The only glutamine in NirD, the small subunit of nitrite reductase from Actinomycetota, sits in a loop just beyond a strand rich in alanine, threonine and valine. This protein is the target, and the binder is a nanobody of 122 residues. All structures and outcomes here come from computer prediction, with nothing measured at the bench.

The target: MIEVCAVDDVPLGEGRAATVAQRRIAIFHADSGWYALEDGCPHLGGPLSDGILADHCVVCPLHDRRFDLASGEALTDGEGVTAHRVEVRGDRVCVELAPARALASAA

The starting nanobody: QVQLVESGGGLVQAGGSLRLSCAASGLSDDISLMGWFRQAPGKEREFVAAIDSFGSTDYADSVKGRFTISRDNSKNTQYLQMNSLKPEDTAVYYCAAARAFFGKSARSIDYWGQGTQVTVSS

Residues are numbered sequentially along each chain, without an antibody numbering scheme. Mutations are always in the nanobody, and each candidate is compared with the baseline, the best design so far.

The first candidate has glycine in place of Arg99 in CDR3. The starting design has no reliable predicted position on the target, so this arginine has no known partners. Would the mutation be expected to raise or lower binding? Lower it, most likely. The nanobody still fails to settle, leaving no contacts to explain the drop.

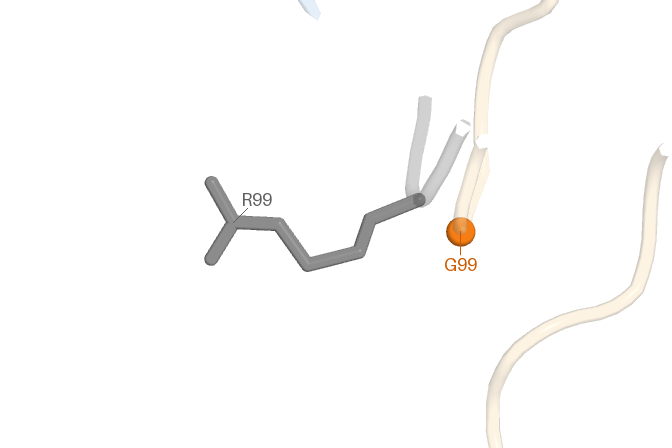
Glycine (orange) in place of Arg99 (gray), with the old binder laid onto the new pose and no target residue (blue in these close-ups) near enough to draw. Here and below, any dashes link polar atoms that lie close in one sampled model; some don't hold up in repeat predictions, and the text doesn't count them.

Take instead alanine in place of Arg99 and valine in place of Ala100, neither with established contacts. What is the predicted consequence for binding? Improvement. A defined complex appears: Val100 rests against the target's Val4 and Val20, while Ala99 grazes its Thr19, Val20 and Ala21. Burying valine among valines plausibly helps, though the mutations share the credit. Both enter the baseline.

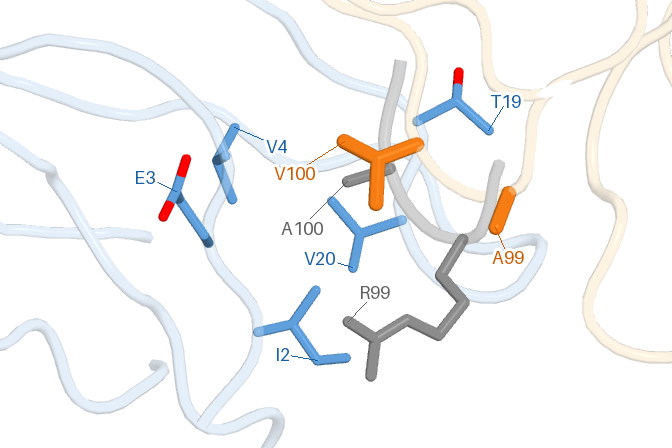
Alanine in place of Arg99 and valine in place of Ala100, beside target residues Ile2, Val4, Thr19 and Val20.

Next comes proline in place of Ile31, a CDR1 residue that brushes the target's Gln22. Would this likely compromise the modelled hold on the target? Yes, probably. The placement becomes uncertain. Proline restricts the backbone and lacks an amide hydrogen, so it may disturb the loop's shape.

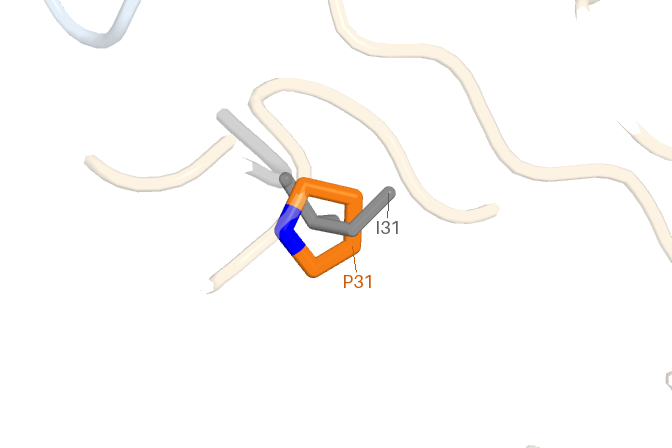
Proline in place of Ile31, with no target residue near enough to draw.

Consider leucine in place of Ser53, threonine in place of Val100 and tryptophan in place of Phe101. On the target, Ser53 skims Gln22, Val100 meets Val4 and Val20, and Phe101 hydrogen-bonds to Thr19, backbone to backbone. Should predicted binding rise or fall? Fall, most likely. No dependable complex remains. Threonine's hydroxyl may sit poorly between valines, but either of the bulkier replacements could also be responsible.

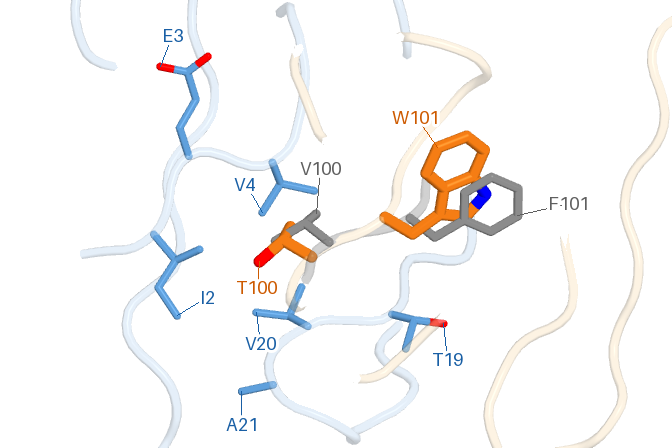
Threonine in place of Val100 and tryptophan in place of Phe101, near the target's Val4, Thr19, Val20 and Ala21.

Now try only arginine in place of Ser53, the CDR2 residue in light contact with the target's Gln22. What verdict describes the expected effect on binding? Decline. The model cannot place this candidate with assurance. The position may have little room for a large side chain, which would also fit the leucine result.

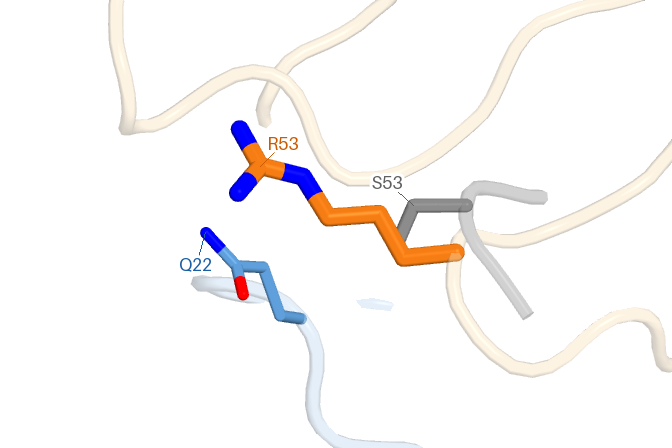
Arginine in place of Ser53, beside the target's Gln22.

Another candidate carries methionine in place of Phe54, which leans on the target's Gln22, and arginine in place of Gly103, which just reaches its Ala17. Is the predicted grip likely to suffer? Yes, it likely does. The docking becomes unreliable. Losing a flat ring could matter, as could adding bulk and positive charge near the target's Arg16.

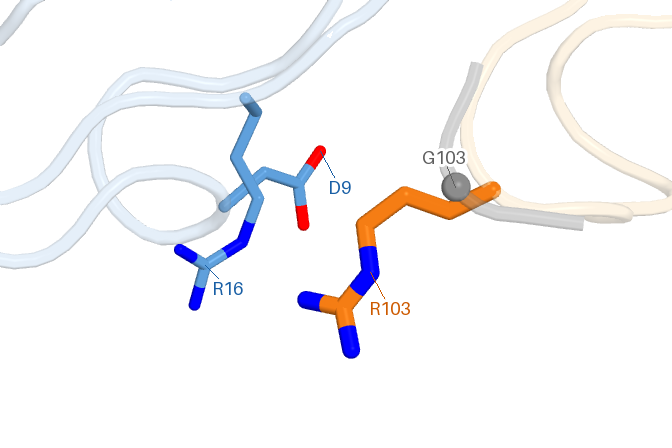
Arginine in place of Gly103, with the target's Asp9 and Arg16.

Suppose we put glutamate in place of Asp29 and leucine in place of both Phe54 and Phe102. Asp29 makes a backbone hydrogen bond to the target's Gln22, Phe54 lies against that same residue, and Phe102 covers the target's Cys5, Asp9, Val10 and Arg16. Is binding expected to go up or down? Down, most likely. No clear arrangement survives. Leucine may cover these surfaces less well than an aromatic ring, although no mutation is isolated.

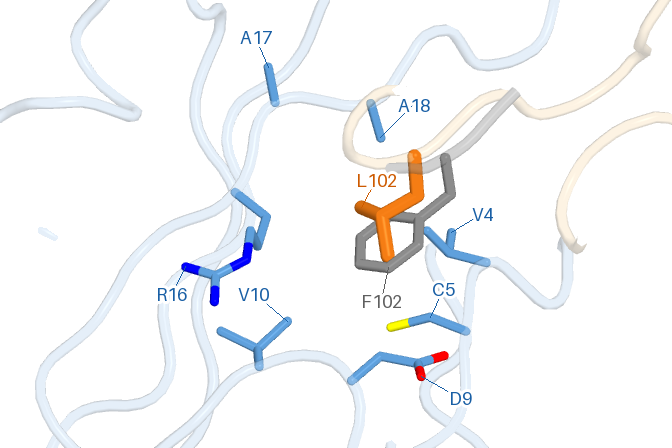
Leucine in place of Phe102, among target residues including Cys5, Asp9, Val10 and Arg16.

What about isoleucine in place of Val100, which nestles against the target's Val4 and Val20? What is forecast for binding? Decline. One extra carbon is enough to leave the complex unresolved. Since the chemistry is nearly unchanged, a tight limit on size is the likely reason.

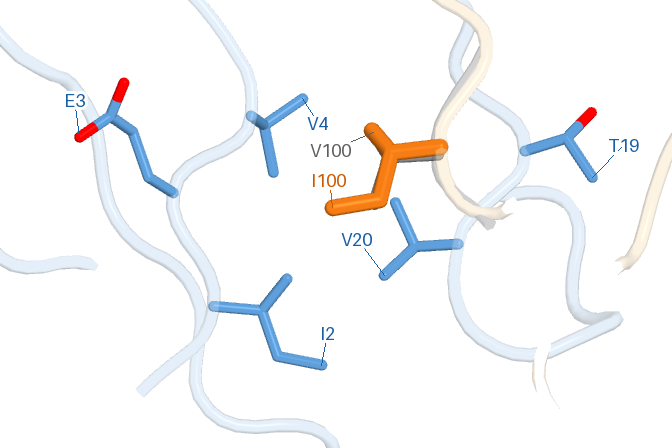
Isoleucine in place of Val100, near the target's Ile2, Val4 and Val20.

The next candidate has threonine in place of Ile31, leucine in place of Ser32 and methionine in place of Phe102. Ile31 brushes the target's Gln22. Ser32 contacts its Thr19 and Gln22 and hydrogen-bonds to the backbone of Ala21 and Gln22, while Phe102 covers the patch around Cys5. Would the modelled hold be compromised? Yes, and probably severely. The nanobody has no trustworthy placement. Leucine cannot supply serine's hydroxyl and methionine lacks the ring, but their separate costs are unknown.

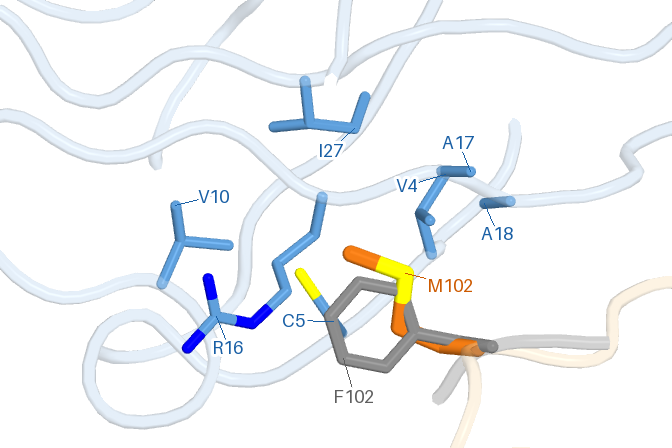
Methionine in place of Phe102, with target residues including Val4, Cys5, Val10 and Arg16.

Now consider methionine in place of Val100, again the partner of the target's Val4 and Val20. Would expected binding be raised or lowered? Lowered, and by a wide margin. The defined interface disappears. Together with isoleucine, this suggests that being hydrophobic is not enough here: the side chain must also be short.

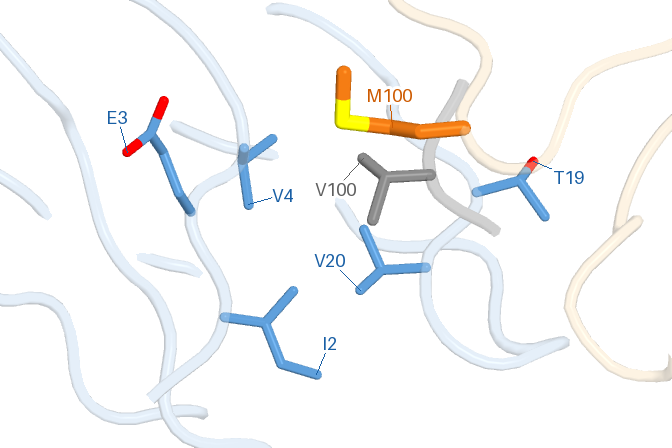
Methionine in place of Val100, near the target's Val4, Thr19 and Val20.

Move to valine in place of Ala99, which only grazes the target's Thr19, Val20 and Ala21. Which word sums up the predicted change in binding? Improvement. Val99 presses against the target's Ile2 and Ala21 and forms a backbone-to-backbone hydrogen bond with Ala21. Elsewhere, Asp30 gains contact with the target's Ala21, Phe54 with Thr19, and Phe102 with Ala18 while leaving Val10. Valine favors an extended backbone and probably fills space that alanine left open. It joins the baseline.

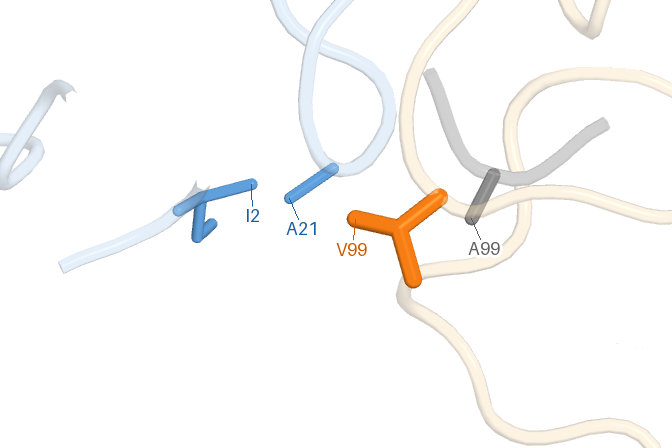
Valine in place of Ala99, with the target's Ile2 and Ala21.

Take arginine in place of Val99, alanine in place of Val100 and glycine in place of Arg107. The valines contact the target's Ile2, Ala21, Val4 and Val20, while Arg107 lies near the like charge of its Arg92. Would the predicted hold weaken? Yes, most likely. Arg99 keeps the backbone bond and Ile2 but no longer rests on Ala21, Ala100 reaches only Val4, and Gly107 just skims Val4 and Arg92. Phe102 regains the target's Val10, but Ser56 loses its hydrogen bond to Arg24. These losses seem to outweigh any relief from charge repulsion.

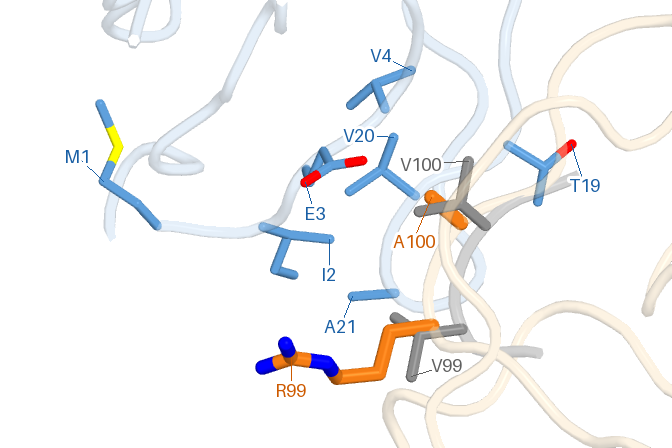
Arginine in place of Val99 and alanine in place of Val100, near the target's Ile2, Val4, Val20 and Ala21.

Next is asparagine in place of Ser108, a CDR3 residue with no consistent target partner. Should this raise or lower computed binding? Raise it, most likely. Asn108 hydrogen-bonds to the backbone of the target's Val4, presumably because its amide reaches farther than serine's hydroxyl. The baseline now includes it.

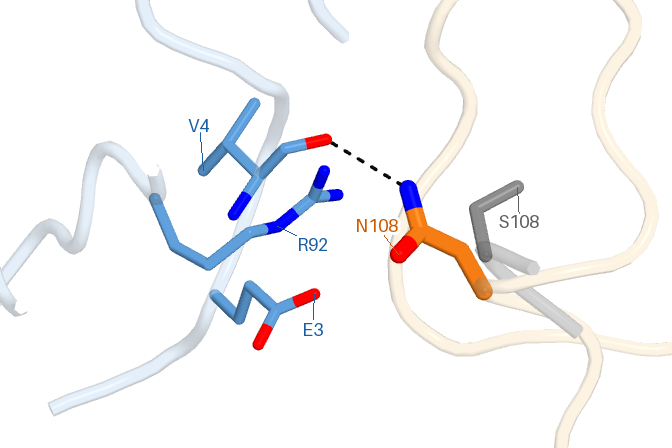
Asparagine in place of Ser108, with the target's Glu3, Val4 and Arg92.

Then comes asparagine in place of Asp58, a CDR2 residue that makes no lasting contact with the target. What is the expected result for binding? Decline. Asn58 finds no partner either, so the contacts do not explain this outcome.

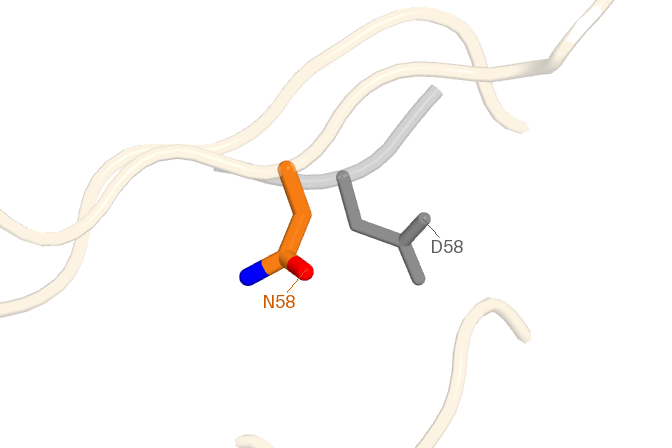
Asparagine in place of Asp58, with no target residue near enough to draw.

Try serine in place of Asp30, threonine in place of Ser56 and isoleucine in place of Val99. Asp30 and Val99 both lie against the target's Ala21, Val99 also bonds to its backbone, and Ser56 hydrogen-bonds to the target's Arg24. Is the modelled grip likely to be compromised? Yes, probably. Ser30 and Ile99 preserve the Ala21 contacts, but Thr56 merely brushes Arg24. The lost hydrogen bond is a plausible cause, though it is not tested alone.

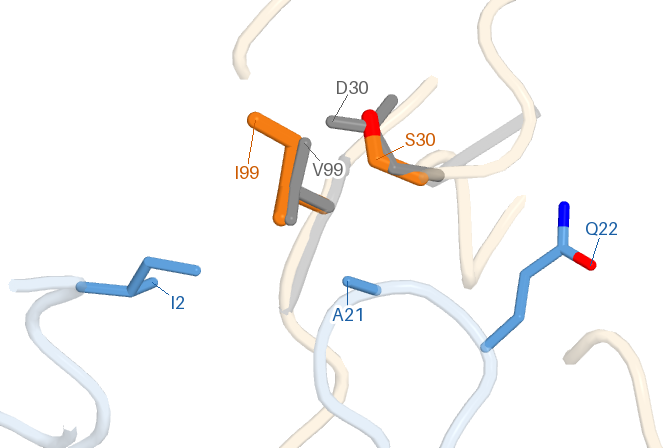
Isoleucine in place of Val99 and serine in place of Asp30, near the target's Ile2, Ala21 and Gln22.

Consider serine in place of Asp29, asparagine in place of Asp58 and glycine in place of Ala98. Of the old residues, only Asp29 engages the target, through a backbone hydrogen bond to Gln22. Would binding be expected to rise or fall? Rise, most likely. Ser29 keeps that bond, while Asn58 and Gly98 have no steady partners. Asp52 gains contact with the target's Thr19, but Ser53 leaves Gln22 and Asn108 loses its bond to Val4. The loops may have resettled, although the contacts give no clear explanation. Asn58 was unfavorable alone, so it cannot be assumed to help. All three mutations are carried forward.

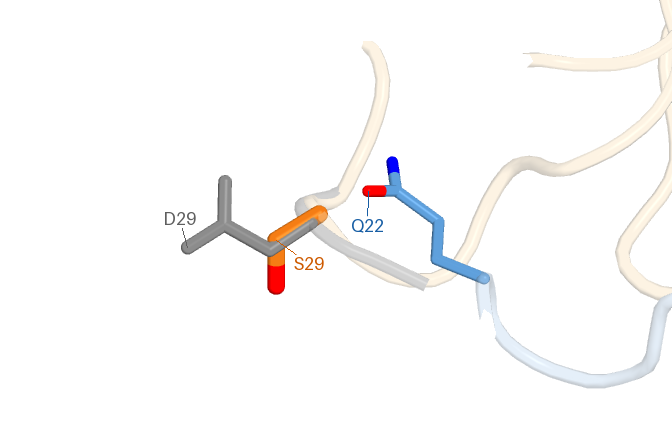
Serine in place of Asp29, beside the target's Gln22.

That candidate is the best overall, differing from the start by Ser29, Asn58, Gly98, Val99, Val100 and Asn108. It is predicted to bind far better than the starting nanobody, and its interface is modelled with confidence.

Its sequence: QVQLVESGGGLVQAGGSLRLSCAASGLSSDISLMGWFRQAPGKEREFVAAIDSFGSTNYADSVKGRFTISRDNSKNTQYLQMNSLKPEDTAVYYCAAGVVFFGKSARNIDYWGQGTQVTVSS

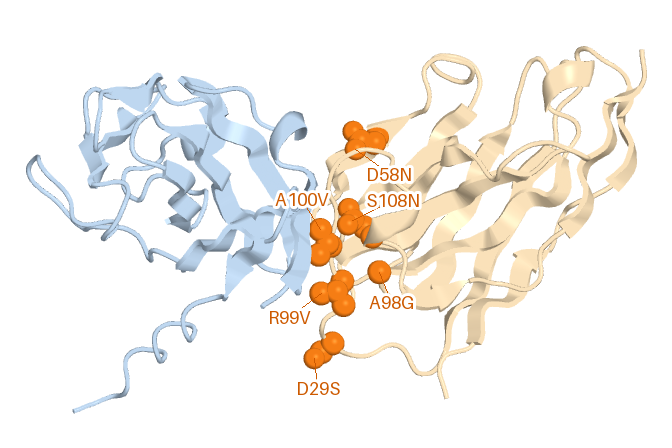
The whole final complex, with the target pale blue, the binder pale orange and the side chains that differ from the start as orange spheres.

What, then, does this target want? The predictions favor a CDR3 that pairs backbones with it, binder residue 99 with target Ala21 and binder residue 101 with target Thr19. They favor compact, branched hydrophobic side chains alongside: Val99 against the target's Ile2 and Ala21, and Val100 against its Val4 and Val20. The binder's Phe102 spreads over the target's Val4, Cys5, Asp9, Arg16 and Ala18, and Phe54 over Thr19, Gln22 and Arg24. Both rings look worth keeping, although they were only replaced in combination with other mutations.

Around this core, the models favor small polar side chains: Ser32 bonding to the target's backbone at Ala21 and Gln22, Asp52 to its Thr19, and Ser56 to its Arg24. Binder residues 29 and 31 add backbone hydrogen bonds to Gln22, and Arg107 forms a salt bridge with the target's Glu3 despite the nearby Arg92. The predictions argue against anything longer than valine at binder position 100, proline at 31 and a large side chain at 53.